The starting design is a 69-residue minibinder that lays its first helix against a mostly helical surface of the target, an RNA polymerase sigma factor from Actinomycetes.

Target sequence: MSPAPAAAEADLVARARARDAVAFAELARRARTQIFATCMSITGNHHDAEDALQEALTAAWQHIGAFDGRSRFSTWLHRIAANVSIDIVRRRRRVVPEDQSEWELPAPGSSIGDRVADGDAVQRALAGLPDDFREALVLFEIGGLSYRELAEHQQVPVQTIKSRLFRARSMMRRGLAGP

Starting binder sequence: PPIPPGATIEELLELAEEAFIAFVFKMYELNYAGDDDDVRRERREIIREYVEYMAEIVEAMAEALERER

In silico complex, binder last:
């Protein structure tokens, strides 16, 4: 359920495209939780996710003039966040072998009722996905991208996106179920 | 998404998996939204919607099994 914002998103976007930093800050504030969740889901640890969030917002501010409004602002911002997050993951892999990456293990603390959706299980299952599959699933489920938007983002046919999502979901389910 | 009339068992299993993963991500996303009354209410609403949808899936599976007899 969306709150009743002081200014409509379209107005804020138009102002941000005209270099109004206050309008952009409000857009960023509204998007922060979901963008951070995207960054966290791809990078796997809080430090990298915070870095990714800051880089994504900086890049979005630098490039908001190029945002053409043909997609939703949230879609555009999630795509930037995903790109930044993947870059961080791949840079980390060049320095650290695969099994020694800084994939953060979330601390236990969830109630028994939260075990299916707790951060530990989700992050571990996400770590098991190939990068392209993880990105697709995260952008679809958190970012709200359509099949067509994902196909454009990953530069593959829609049928490939459907196959990736199907297989990514299966991998996630198996990862969440454990051994 | 609405369950198609006459859905096969295979189609229903796929819908169930999609709903489960969507539910997992909706709950996971809320881990970063804080912990006030609005967030707790949203958690309850997401759980209710998921449980209701899965009940519909189970009913549709029973119907599909009857068609296959």
């Amino acid at each position: 359920m969306s709150p009743a914002p002081a200014a409509a998103e379209a107005d804020l976007v138009a102002r941000a495209r005209a270099r109004d930093a206050v309008a952009f800050a409000e857009l960023a504030r509204r998007a922060r939780t979901q963008i951070f969740a995207t960054c966290m889901s791809i990078t796997g640890n809080h430090h990298d996710a915070e870095d990714a969030l800051q880089e994504a917002l900086t890049a979005a501010w630098q490039h908001i003039g190029a945002f053409d409004g043909r997609s939703r602002f949230s879609t555009w911002l999630h795509r930037i966040a995903a790109n930044v997050s993947i870059d961080i993951v791949r840079r980390r892999r060049r320095v650290v072998p695969e099994d020694q990456s800084e994939w953060e293990l979330p601390a236990p603390g969830s109630s028994i009722g939260d075990r299916v959706a707790d951060g530990d299980a989700v992050q571990r299952a996400l770590a098991g996905l190939p990068d392209d599959f993880r990105e697709a699933l995260v952008l679809f489920e958190i970012g709200g991208l359509s099949y067509r938007e994902l196909a454009e983002h990953q530069q593959v046919p829609v049928q490939t996106i459907k196959s990736r999502l199907f297989r990514a979901r299966s991998m996630m389910r198996r990862g969440l179920a454990g051994p | 998404p609405p369950i198609p009339p006459g859905a096969t068992i295979e189609e229903l299993l796929e819908l169930a998996e999609e709903a489960f993963i969507a539910f997992v991500f909706k709950m996971y996303e809320l881990n970063y939204a804080g912990d006030d009354d609005d967030v707790r209410r949203e958690r309850r609403e997401i759980i209710r919607e998921y449980v209701e949808y899965m009940a519909e899936i189970v009913e549709a599976m029973a119907e599909a099994l009857e068609r296959e007899r």

At one end of the interface, binder Glu14 meets target Phe166, while binder Glu17 and Glu18 face a basic patch formed by target Arg169 and Arg173. In the middle, binder Phe20, Ile21, Val24 and Phe25 cover a largely nonpolar surface that includes target Leu126, Leu137, Met172 and Leu176. Farther along, binder Tyr28, Glu29 and Tyr32 reach target Val122, Gln34 and Phe36, respectively, among other residues.

All structures and outcomes here come from prediction, and none from measured binding. Each design is compared with the baseline, the best design so far, and every substitution is in the binder.

## Design 1: Glu17Ala and Phe25Trp

Together, Glu17Ala and Phe25Trp are predicted to be very harmful. In the baseline, Glu17 lies against target Arg169 and Arg173 and hydrogen-bonds to the backbone of Ser170, while Phe25 nestles among target Leu126, Leu137, Glu141, Ile142 and Met172. The variant cannot be placed reliably on the target. Alanine removes a carboxylate from a basic patch and tryptophan may crowd the pocket, so either could be responsible.

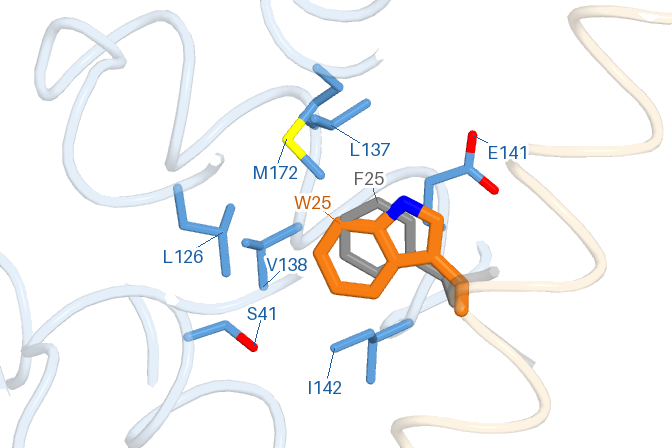
Phe25Trp among target residues including Leu126, Leu137, Ile142 and Met172, with the old side chain in gray, the new one in orange and the target's residues in blue. Each close-up shows one of several predicted models, with close polar atoms joined by dashes; a bond that most other predictions lack is treated as absent in the text.

## Design 2: Phe20Leu and Phe25Tyr

Pairing Phe20Leu with Phe25Tyr is predicted to be severely harmful. Phe20 normally rests on target Leu176, but no dependable complex emerges to show what leucine does there. Tyrosine adds a hydroxyl to the ring at position 25, which may be costly to bury in a mostly hydrophobic pocket. This design alone cannot separate the two effects.

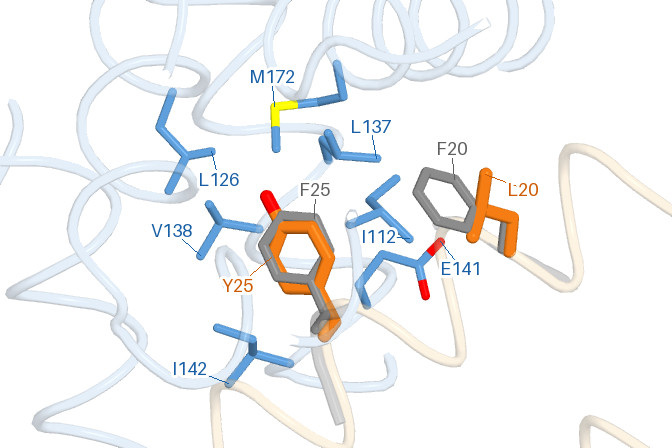
Phe25Tyr and Phe20Leu, with target residues including Ile112, Leu126, Leu137, Glu141 and Met172.

## Design 3: Val24Ser and Asn31Asp

The prediction for Val24Ser with Asn31Asp is strongly harmful. Val24 touches target Leu176 in the baseline, and Asn31 only grazes target Ala117, Asp118 and Gly119. The variant's placement is uncertain. Serine may weaken a nonpolar contact, and aspartate may be repelled by target Asp118, but neither substitution is tested alone.

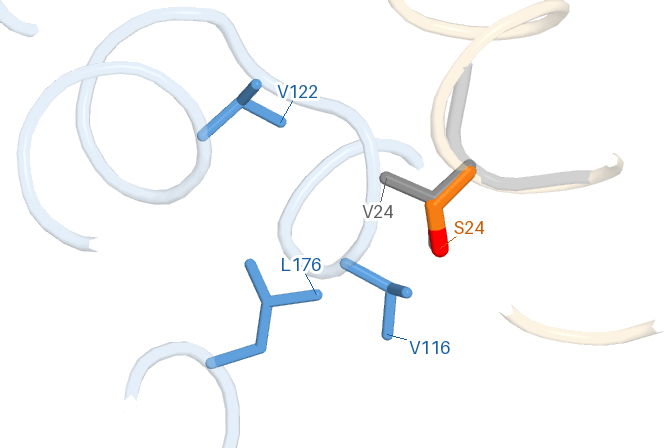
Val24Ser, overlaid on the baseline pose, near target Val116, Val122 and Leu176.

## Design 4: Glu17Gln

Glu17Gln alone is predicted to be very harmful. The baseline's contacts with target Arg169, Ser170 and Arg173 give way to a model with no credible binding arrangement. Glutamine keeps roughly the size of glutamate and can still form hydrogen bonds, so the likely explanation is the loss of negative charge beside the arginines.

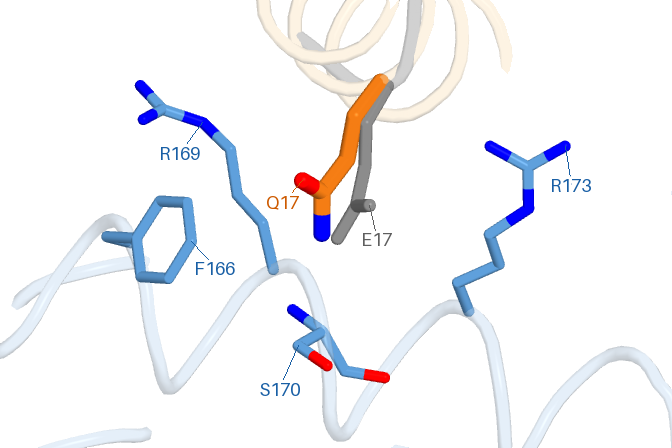
Glu17Gln, superimposed on the baseline pose, with target Phe166, Arg169, Ser170 and Arg173.

## Design 5: Glu18Asp and Tyr32Ile

Glu18Asp combined with Tyr32Ile is predicted to be harmful. Although shorter, Asp18 keeps the salt bridge to target Arg169. Ile32 still meets target Phe36 and Ala37 but no longer reaches Met40, and binder Glu14 loses contact with target Phe166. The missing aromatic ring is a plausible cause, although a contribution from the aspartate cannot be excluded.

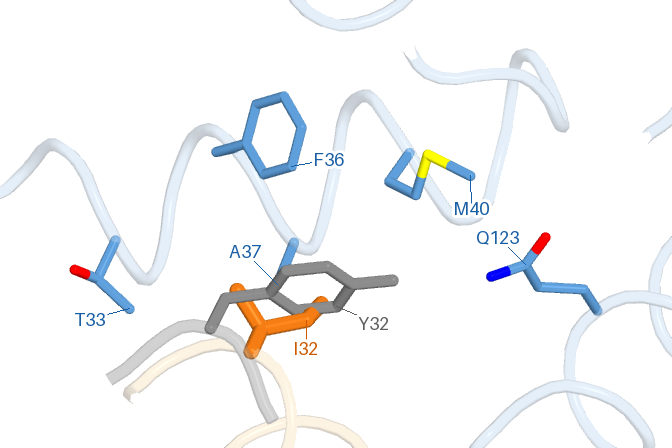
Tyr32Ile beside target Thr33, Phe36, Ala37, Met40 and Gln123.

## Design 6: Phe20Trp and Phe25His

With Phe20Trp and Phe25His, the predicted effect is highly harmful. The model is too uncertain to assign new contacts. Histidine is smaller and more polar than phenylalanine and may poorly match target Leu126, Leu137 and Met172, while tryptophan adds bulk near target Leu176. Every replacement of Phe25 so far accompanies a large setback, though always alongside another substitution.

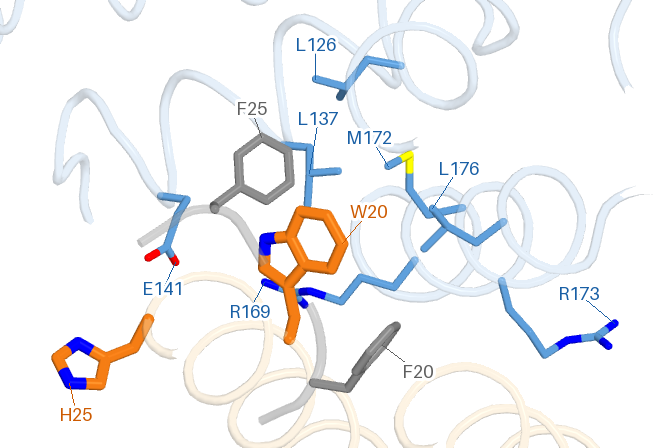
Phe20Trp and Phe25His, with target residues including Leu126, Leu137, Met172, Arg173 and Leu176.

## Design 7: Tyr32Glu

Tyr32Glu is predicted to be severely harmful. The tyrosine covers target Phe36, Ala37 and Met40, whereas the glutamate variant has no well-defined position on the target. A carboxylate offers little to these nonpolar side chains and is costly to remove from water, which suggests that the patch favors a broad, uncharged partner.

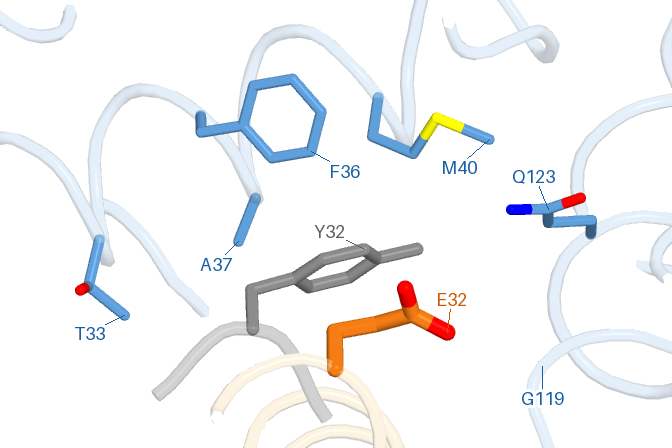
Tyr32Glu, laid onto the baseline pose, near target residues including Phe36, Ala37, Met40 and Gln123.

## Design 8: Glu18Gln

Glu18Gln is predicted to be harmless, with no real gain, and the starting design remains the baseline. Gln18 still lies against target Arg169 but gives up the salt bridge. Charge therefore appears dispensable here, in contrast to binder position 17, where the same exchange is very harmful. A modelled salt bridge does not by itself make a residue important.

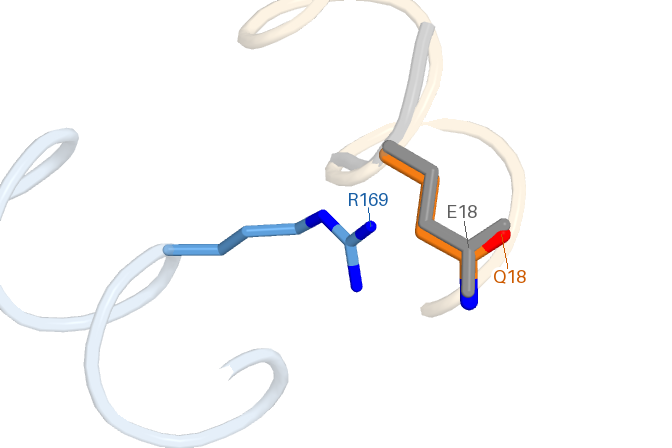
Glu18Gln next to target Arg169.

## Design 9: Asn31Leu

Asn31Leu is predicted to be helpful and is carried into a new baseline. Asparagine skims target Ala117, Asp118 and Gly119, and leucine makes similarly faint contact with target Val116 and Gly119. Elsewhere, binder Ile21 loses its contact with target Glu141. A nonpolar side chain may suit this edge of the interface, but the contacts do not clearly explain the gain.

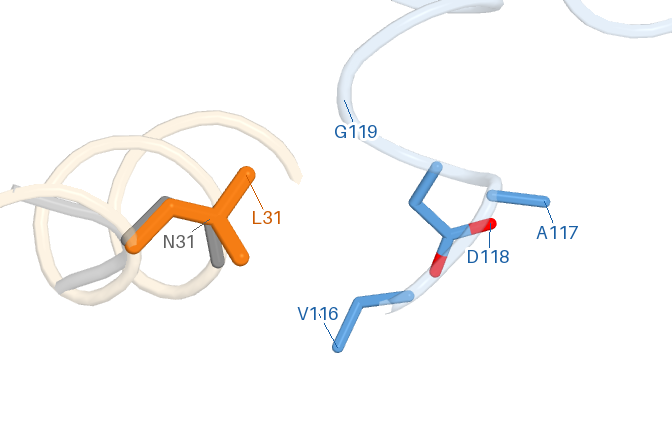
Asn31Leu alongside target Val116, Ala117, Asp118 and Gly119.

## Design 10: Glu17Arg

On the new baseline, Glu17Arg is predicted to be very harmful. Glu17 now forms a salt bridge with target Arg173 while still touching Arg169, and the variant yields no trustworthy complex. Reversing the charge probably turns attraction into repulsion. Together with Glu17Gln, this points to a need for an acidic side chain at position 17.

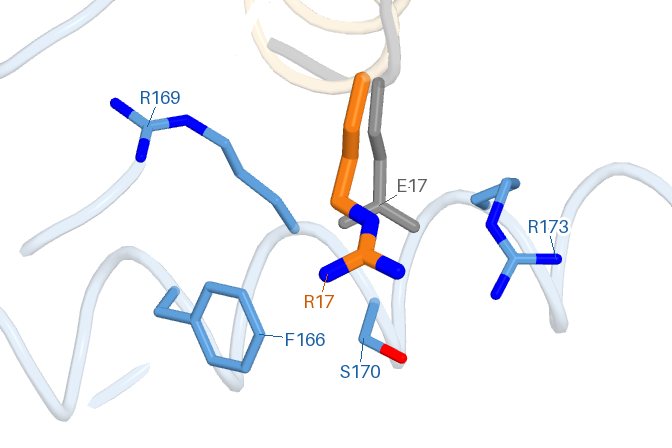
Glu17Arg, overlaid on the baseline pose, with target Phe166, Arg169, Ser170 and Arg173.

## Design 11: Tyr28Leu and Glu29Val

Jointly, Tyr28Leu and Glu29Val are predicted to be helpful, and both join Asn31Leu in the baseline. Tyr28 spans target Gly119, Val122 and Gln123, of which Leu28 keeps only Val122. Position 29 trades a hydrogen bond to target Gln34 for nonpolar contact with target Ile142, and binder Val24 newly reaches target Val122. Smaller aliphatic side chains may let the helix settle more snugly, but the credit cannot be divided between them.

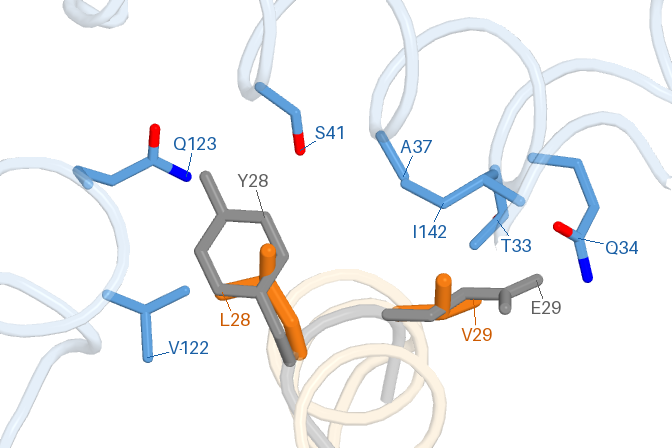
Tyr28Leu and Glu29Val, with target residues including Gln34, Val122, Gln123 and Ile142.

## Design 12: Tyr32Pro and Ala33Pro

Introducing Tyr32Pro and Ala33Pro is predicted to be strongly harmful. In the current baseline, Tyr32 covers target Phe36, Ala37 and Met40 and hydrogen-bonds to target Gln123, while Ala33 just brushes target Thr33. How the variant sits is unresolved. Proline lacks a backbone amide hydrogen, so consecutive prolines probably distort this part of the helix, in addition to removing the tyrosine ring.

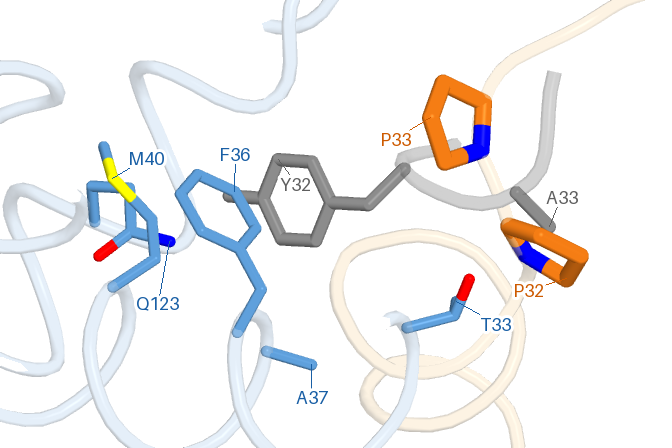
Tyr32Pro and Ala33Pro, superimposed on the baseline pose, near target Thr33, Phe36, Ala37, Met40 and Gln123.

## Design 13: Ala33Lys

The predicted effect of Ala33Lys is neutral, and it is not retained. The longer lysine makes fuller contact with target Thr33, which alanine scarcely reaches. Position 33 seems peripheral enough to accept a large charged residue without profiting from the added contact.

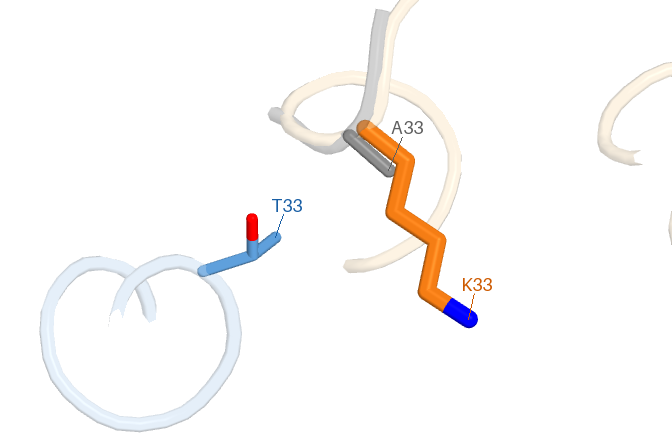
Ala33Lys beside target Thr33.

## Design 14: Phe20Leu

By itself, Phe20Leu is predicted to be harmless, leaving the baseline unchanged. Position 20 shifts its contact from target Leu176 to Arg173, and binder Phe25 gains contact with target Val138. This tolerance suggests that Phe25Tyr is the main liability in design 2, although the two designs are built on different baselines.

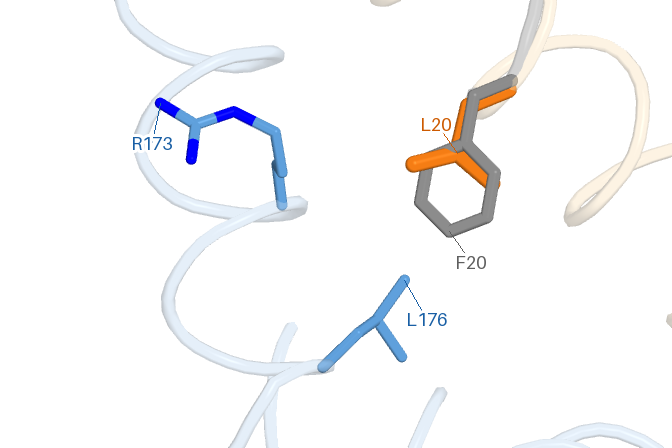
Phe20Leu with target Arg173 and Leu176.

## Design 15: Glu18Gln

Repeated on the current baseline, Glu18Gln is predicted to be harmless but no better, so it is not adopted. Glu18 here touches target Arg169 without a salt bridge, and glutamine preserves that contact. The agreement with design 8 supports the view that this charge contributes little.

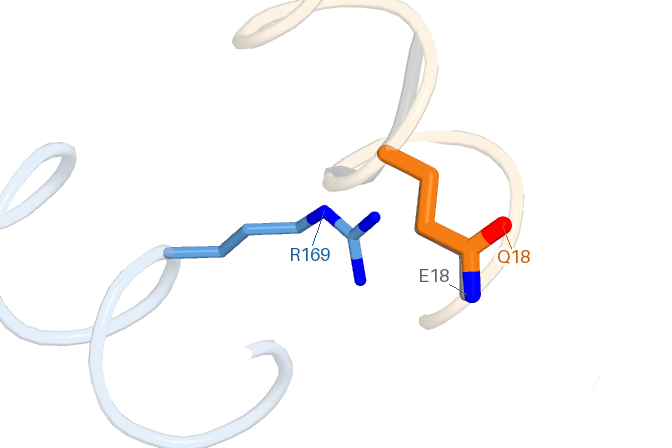
Glu18Gln against target Arg169.

## The final design

The best design overall is design 11, which carries Tyr28Leu, Glu29Val and Asn31Leu. It is predicted to improve on the starting design, and its interface is modelled with confidence.

Final binder sequence: PPIPPGATIEELLELAEEAFIAFVFKMLVLLYAGDDDDVRRERREIIREYVEYMAEIVEAMAEALERER

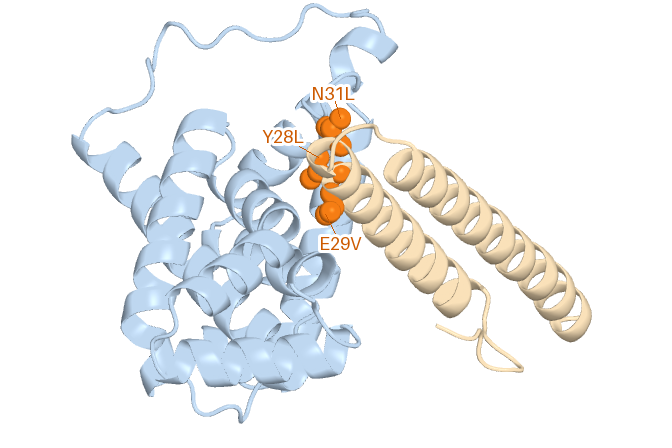
The whole final complex, with the target in pale blue, the binder in pale orange and the side chains introduced by Tyr28Leu, Glu29Val and Asn31Leu as orange spheres.

## What the target wants from a binder

The predictions favor a helix with an acidic anchor at one end of the interface, a hydrophobic middle and an aromatic ring at the other end. Binder Glu17 supplies the negative charge beside target Arg169 and Arg173, and binder Tyr32 covers target Phe36, Ala37 and Met40. Single substitutions support the importance of both. Between them, binder Phe25 appears best suited to the pocket around target Leu126, Leu137, Ile142 and Met172, although that evidence comes from paired substitutions.

Around these anchors, the predictions favor aliphatic residues on the binder: leucine at 31, leucine and valine together at 28 and 29, and probably the existing valine at 24. Binder Ile21 also sits in the interface but is untested. There is latitude at positions 18, 20 and 33, which accept glutamine, leucine and lysine, respectively.

The clearest things to avoid are a neutral or positive residue at 17 and glutamate at 32. With less certainty about the individual cause, the predictions also disfavor a larger or more polar ring at 25, isoleucine at 32, serine at 24 combined with aspartate at 31, and prolines at 32 and 33.